The target is proto-oncogene tyrosine-protein kinase ROS from Rhizoctonia solani, possibly a single domain of it.

Target sequence: MDQSIRWAAPELLEGREAPTDKGDIYSLGMTILEVLTGSQPYAGIDALTALENIISGKLPERPEKYLPSGSKPADLLWSLLNDCWAYDPQQRPAAAKVQDKLGSLVAKFTQEFSAGV

Starting antibody Fv, numbered sequentially along each chain: VH: QVQLQQSGPELVRPGVSVKISCKGSGYIITTHAMHWVKQSHAESLEWIGVIFQRFGMMNYNQKFKDKATMTVDISSSTAYLELARLTSEDSAIYYCARRPSYPDEVSYWGQGTLVTVSS VL: DIVMTQTPKFLLVSAGDKVTITCKASQSIGKDVTWYQQKPGQSPKLLIYYASNRAAGVPDRFTGSGYGTDFTFTISTVQAEDLAVYFCQQDFISPYTFGGGTKVEIK

Predicted starting complex, target first:
């Protein structure tokens, strides 16, 4: 479509709400997923199916290649992404909380590499 | 209350077209995609296609691309399925349906429209 | 097109029995499976969506599970009113194909 429907929050696509910072948090989660995988959200799925998934609350599949289940940092990042994608905008974290959690995850990766020496 | 009410049964001759209606009430018809499904017999369901009028988008099952045409009339809150050049293989019950969505987590189906193509 | 292979085609059971129906997808579809019940003379009714979530008002005896290609639908203690044809459907990618159906009869 004319804009990135795959990154847009359901309330925006349905026309229920004007753009808000909570809609931006949803889009941030999708952007993080895109950066991790190198692919747009819902890769391999046609645009109409992706659109209907977003509106119905069906989320992207966990990309196990990049976020393997059982890896603590991967599990925490996946949990953060799911928080960003809460269907109810009021349940999504504030931008500062997302930034803090991402910073903590980066620090943990850095510490693990240092400790592994 | 979300309800999908379909037009009544059709008995038609081979070679003509038929247009089935599906009137949506209890919601704004353009806020959800409308799916169409064919049932040839009790154990045979086939997905025909989906139309999402708000975005001007539709997908057809390739099998039905030259047979079926989906439209929506916003002013009457009615979705339509038109079937062209009918043959006996088109005799079936045709359903309109709405996929489950948050918060209801319910799928809505029309009551079905029986199309019988006589020889 | 994704082929949904549904088995068995027919079950004759007694009330109280456990019913198990499976669908195998011809490729991975994650959890994008929906299960429908169609009683005689009625439209299909949603029971399970996203492989394991019960729709509103659906009794606890109906459950679903699976991921990838192998999906299972279970009625833990079948009741007389459960006489129906049951269908799986994938909604991962269009065309959204159905399984071939399972007719459940209660003796």

All structures and binding outcomes below are model predictions, not measurements.

## Design 1

Heavy-chain S101->D / light-chain Y50->I replaces a CDR-H3 serine resting against target S56 and a CDR-L2 tyrosine with no stable contact. This variant is predicted to bind about as tightly as the baseline, here the starting antibody. The aspartate lies near the like charge of target E14, and the isoleucine only grazes target K58. Neither adds a clearly favorable interaction, and neither is retained.

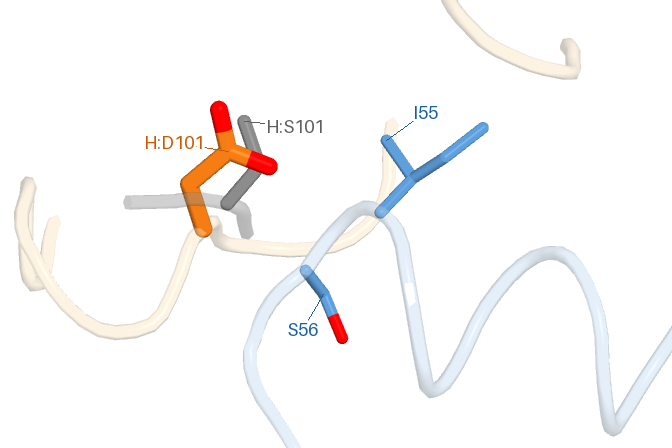
Heavy-chain S101->D with target I55 and S56; in close-ups the old side chain is gray, the new one orange and target residues blue. Dashes in these pictures mark polar contacts in a single prediction; the text follows the consensus of the predictions, so the two can differ.

## Design 2

Heavy-chain H32->R replaces a CDR-H1 histidine that makes no persistent contact. The substitution likely makes the antibody a tighter binder in the model. Arginine forms a salt bridge with target E14 and packs against target I55. Its long, positively charged side chain plausibly reaches partners that histidine cannot. This design becomes the baseline.

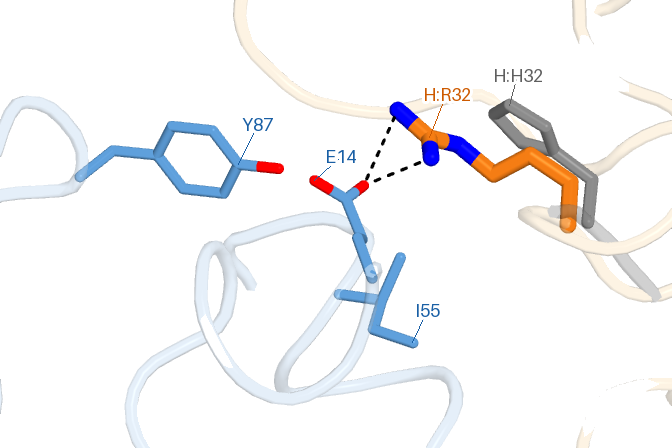
Heavy-chain H32->R with target E14, I55 and Y87.

## Design 3

Heavy-chain R99->L / light-chain D91->Q removes two charges. The CDR-H3 arginine salt-bridges target E52 and hydrogen-bonds to target N53, though it lies near the like charge of target K58. The CDR-L3 aspartate pairs with that lysine. In the predictions, the combination appears to compromise binding severely. No reliable bound structure emerges. Losing both salt bridges is a plausible cause, but their contributions cannot be separated. The baseline stands.

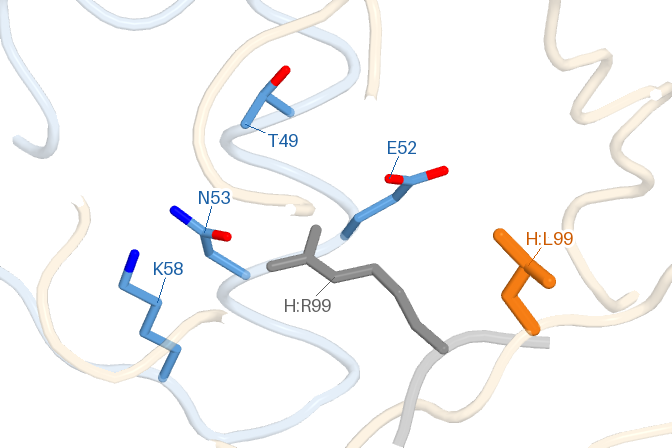
Heavy-chain R99->L with target T49, E52, N53 and K58.

## Design 4

This design combines heavy-chain A33->G / light-chain G30->S / light-chain Y96->F. The CDR-H1 alanine and CDR-L1 glycine lightly touch target E52 and E61, respectively, while the CDR-L3 tyrosine packs against and hydrogen-bonds to target T49. The variant is predicted to bind more tightly than the baseline.

The serine donates a hydrogen bond to target E61, the phenylalanine keeps only the packing on target T49, and the new glycine still skims target E52. Light-chain Y50 gains a hydrogen bond to target S56, while light-chain D91 loses its salt bridge. The added hydrogen bonds may explain the gain, though no substitution is isolated. All three carry forward.

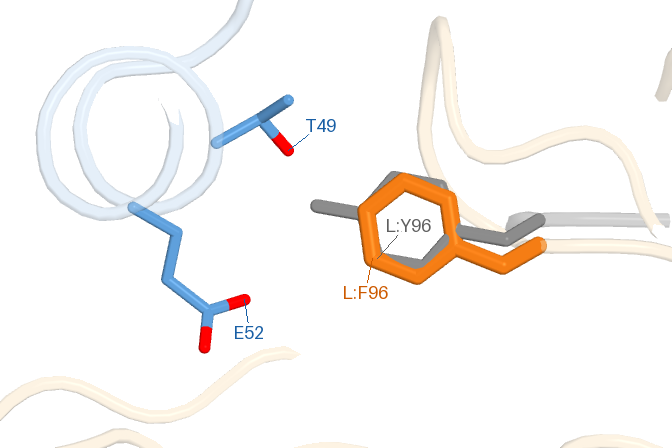
Light-chain Y96->F with target T49 and E52.

## Design 5

Heavy-chain G33->S / heavy-chain F55->V / light-chain Y50->E alters the glycine beside target E52 and two aromatic residues. The CDR-H2 phenylalanine covers target M1, I5, L13 and L51, and the tyrosine contacts target S56 and K58. The combination likely makes the antibody a much looser binder in the model.

Serine gains a hydrogen bond to target E52, but valine hardly reaches target L13 and L51, and glutamate only brushes target K58. Lost packing by the two rings probably outweighs the new bond. None is kept.

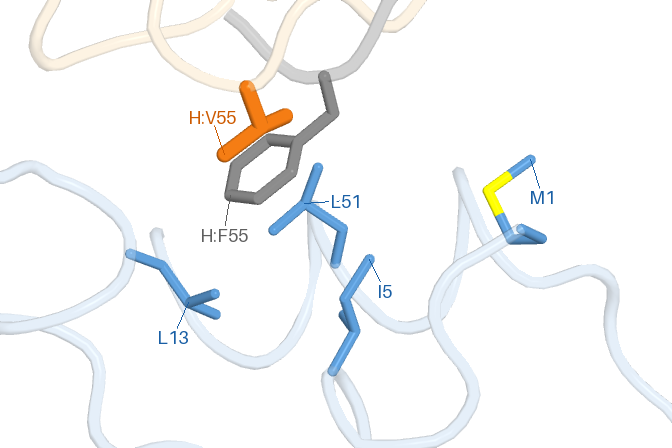
Heavy-chain F55->V with target M1, I5, L13 and L51.

## Design 6

Heavy-chain G33->Q / light-chain D32->M / light-chain D91->G changes the same glycine, a CDR-L1 aspartate salt-bridged to target K58, and an aspartate currently without a stable contact. Predicted binding appears to suffer badly, and the model cannot place the antibody with confidence. Glutamine may crowd the space beside target E52, and removing both aspartates may leave target K58 without a partner. The baseline is unchanged.

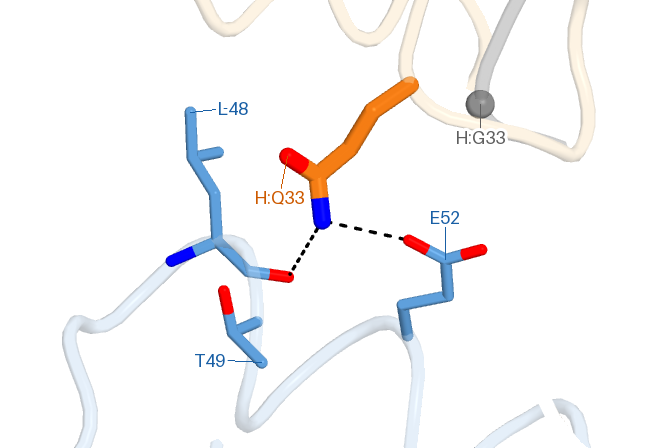
Heavy-chain G33->Q with target L48, T49 and E52.

## Design 7

Heavy-chain P103->R / light-chain I93->T replaces two marginal contacts: a CDR-H3 proline near target Y87 and a CDR-L3 isoleucine near target G44 and I45. This variant is predicted to bind more tightly than the baseline.

Arginine packs on target Y87, and its backbone hydrogen-bonds to that of target S56. Unlike proline, it has an amide hydrogen to donate. Threonine hydrogen-bonds to both the side chain and backbone of target D46, which isoleucine's side chain cannot do. Either substitution could account for the gain, and both enter the baseline.

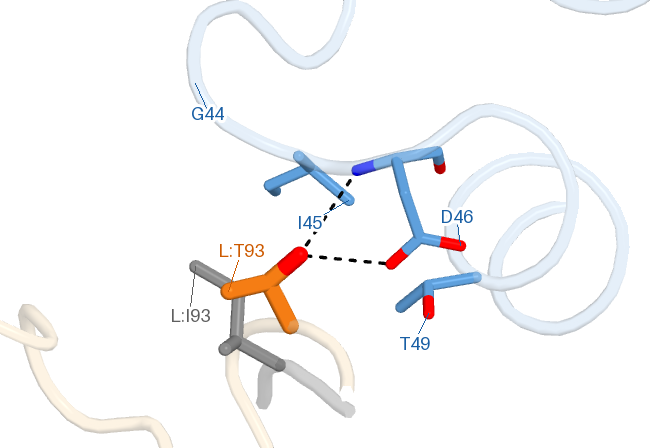
Light-chain I93->T with target G44, I45, D46 and T49.

## Design 8

Light-chain D32->G / S94->A removes the aspartate paired with target K58 and a CDR-L3 serine that hydrogen-bonds to target D46 through both backbone and side chain. The pair likely makes the antibody a looser binder in the model. Both replacements make only faint contact, and light-chain T93 loses its bond to the target D46 backbone. Thinner hydrogen bonding at both sites is a reasonable explanation. The pair is dropped.

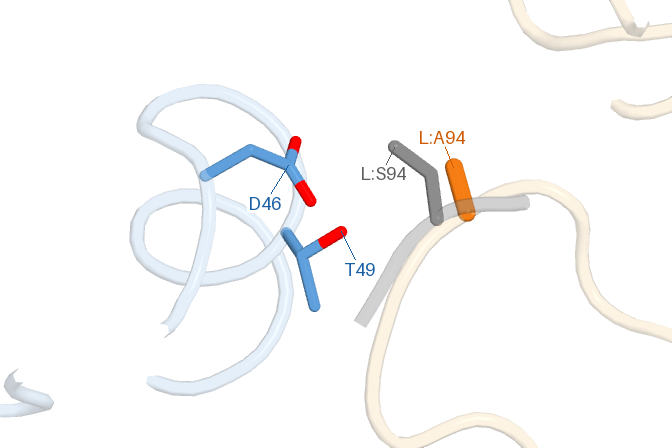
Light-chain S94->A with target D46 and T49.

## Design 9

Heavy-chain F52->Y / light-chain D32->N / light-chain S94->E changes those two positions along with a CDR-H2 phenylalanine packed against target L48, L51, E52 and I55. In the predictions, the combination appears to weaken binding.

Tyrosine loses contact with target I55, while asparagine hydrogen-bonds to target K58 and E61. Glutamate bonds to target T49 but puts a negative charge beside target D46. That repulsion and the reduced packing may both contribute. The baseline remains.

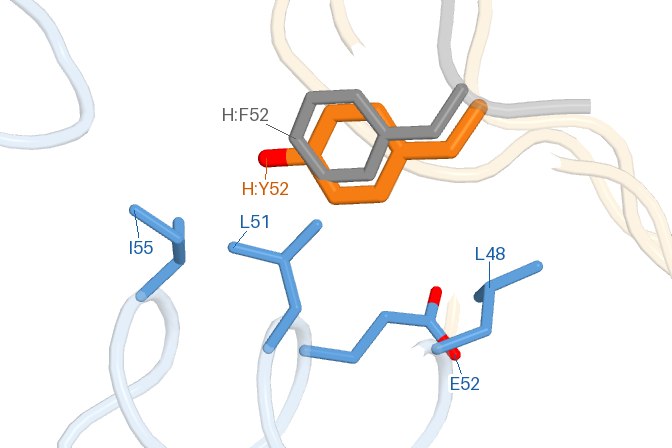
Heavy-chain F52->Y with target L48, L51, E52 and I55.

## Design 10

Heavy-chain F52->H / light-chain N53->R replaces the same phenylalanine and a CDR-L2 asparagine with no lasting contact. The variant is predicted to bind less tightly than the baseline. Histidine keeps target L48 and L51 but loses E52 and I55, and arginine finds no partner. The smaller, more polar ring probably covers this largely hydrophobic helix face poorly. Neither is retained.

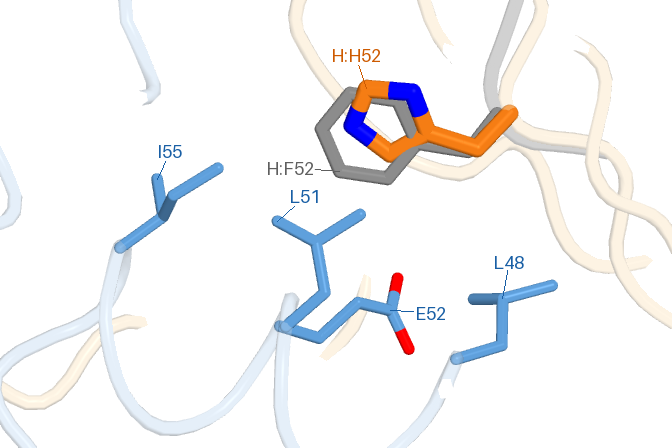
Heavy-chain F52->H with target L48, L51, E52 and I55.

## Design 11

Heavy-chain S101->D is tested alone, at a serine that now only grazes target S56. It likely leaves modelled binding neither tighter nor looser. Aspartate makes the same slight contact, suggesting a tolerant position. Light-chain D91 loses its bonds to target K58 without an evident penalty. The baseline keeps serine.

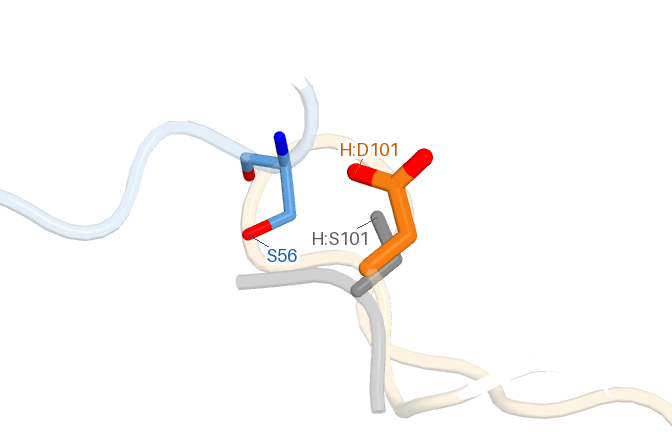
Heavy-chain S101->D with target S56.

## Design 12

This design combines heavy-chain F55->H / heavy-chain M58->S / light-chain D32->S. The phenylalanine packs on target L13 and L51, the CDR-H2 methionine brushes target L48, and the aspartate salt-bridges target K58. The effect on predicted binding appears neutral.

Histidine keeps both packing contacts, unlike the earlier valine, and hydrogen-bonds to the target L13 backbone. The heavy-chain serine remains peripheral, and the light-chain serine hydrogen-bonds to target K58. These interactions may stand in adequately for the originals. None carries forward.

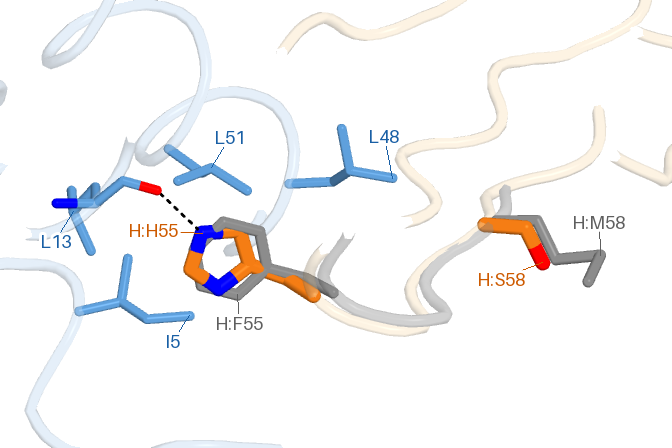
Heavy-chain F55->H / M58->S with target I5, L13, L48 and L51.

## Design 13

Heavy-chain T30->S / F52->H / S101->D alters a CDR-H1 threonine without stable contacts, the phenylalanine on the target's L48 to I55 helix face, and the serine near target S56. The variant is predicted to bind less tightly than the baseline.

Histidine packs only on target L51, and heavy-chain R103 loses its backbone bond to target S56. Contacts at the other two substituted positions are unchanged. Since the aspartate alone is neutral, histidine is the likeliest cause. The baseline stands.

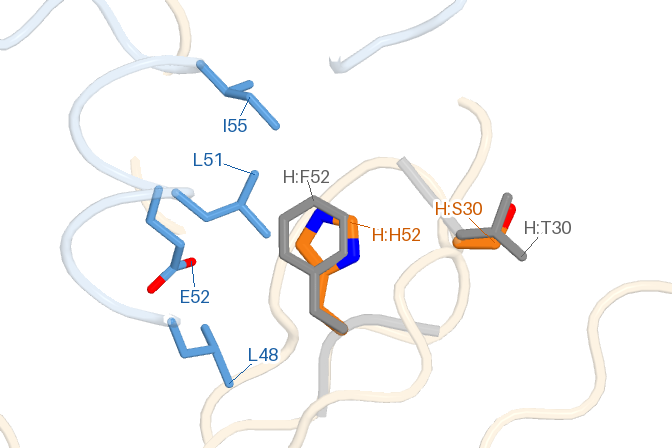
Heavy-chain F52->H / T30->S with target L48, L51, E52 and I55.

## Design 14

Heavy-chain P100->A / heavy-chain S101->D / light-chain D32->S replaces two CDR-H3 residues that skim target S56 and the aspartate paired with target K58. The combination likely makes the antibody neither a tighter nor a looser binder in the model. Alanine stays marginal, aspartate packs on target S56, and serine again hydrogen-bonds to target K58, suggesting that this salt bridge is replaceable. The baseline is unchanged.

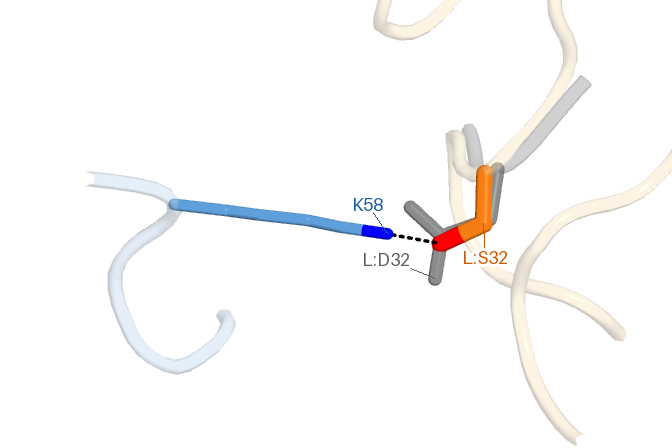
Light-chain D32->S with target K58.

## Design 15

Light-chain N53->R alone replaces the asparagine that has no steady partner. In the predictions, it appears to be neutral and is not kept. Arginine also makes no stable contact, which points to heavy-chain F52->H as the source of the loss in design 10.

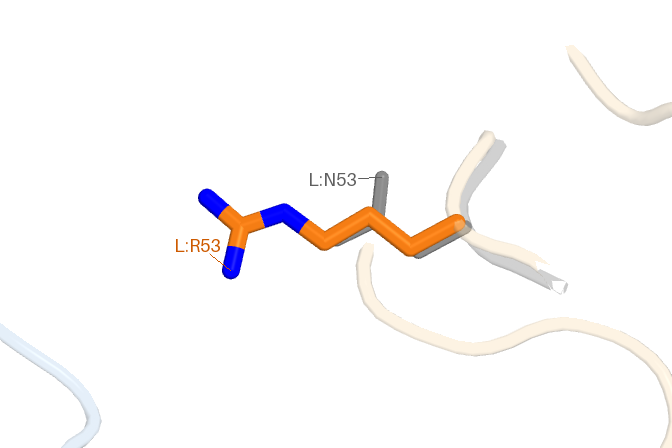
Light-chain N53->R, with no target residue close enough to be drawn.

## Final design and target preferences

Design 7 is the best overall and is predicted to bind far more tightly than the starting antibody, with a confidently modelled interface. It carries heavy-chain H32->R / A33->G / P103->R and light-chain G30->S / I93->T / Y96->F.

Final sequence: VH: QVQLQQSGPELVRPGVSVKISCKGSGYIITTRGMHWVKQSHAESLEWIGVIFQRFGMMNYNQKFKDKATMTVDISSSTAYLELARLTSEDSAIYYCARRPSYRDEVSYWGQGTLVTVSS VL: DIVMTQTPKFLLVSAGDKVTITCKASQSISKDVTWYQQKPGQSPKLLIYYASNRAAGVPDRFTGSGYGTDFTFTISTVQAEDLAVYFCQQDFTSPFTFGGGTKVEIK

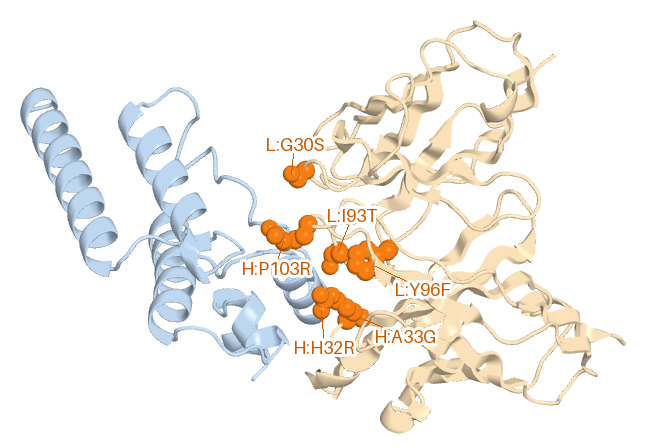
The final complex, with the target pale blue, the binder pale orange and side chains that differ from the start as orange spheres.

The predictions favor ring side chains over the target's hydrophobic patch: phenylalanine at heavy-chain 52 against target L48, L51 and I55, and phenylalanine or histidine at heavy-chain 55 against target L13 and L51. Around this patch, they favor arginine at heavy-chain 32 for target E14, the only gain traced to one substitution, and arginines at heavy-chain 99 and 103 for target E52 and Y87.

Small hydroxyl side chains suit light-chain 93 and 94 beside target D46, and light-chain 30 beside target E61. Target K58 is accommodated by aspartate or serine at light-chain 32.

The predictions argue against histidine or tyrosine at heavy-chain 52, valine at heavy-chain 55, bulk at heavy-chain 33, loss of the hydroxyl at light-chain 94, and removing the charges at heavy-chain 99 and light-chain 91 together. Most of these cautions come from combined substitutions, so their individual effects remain uncertain.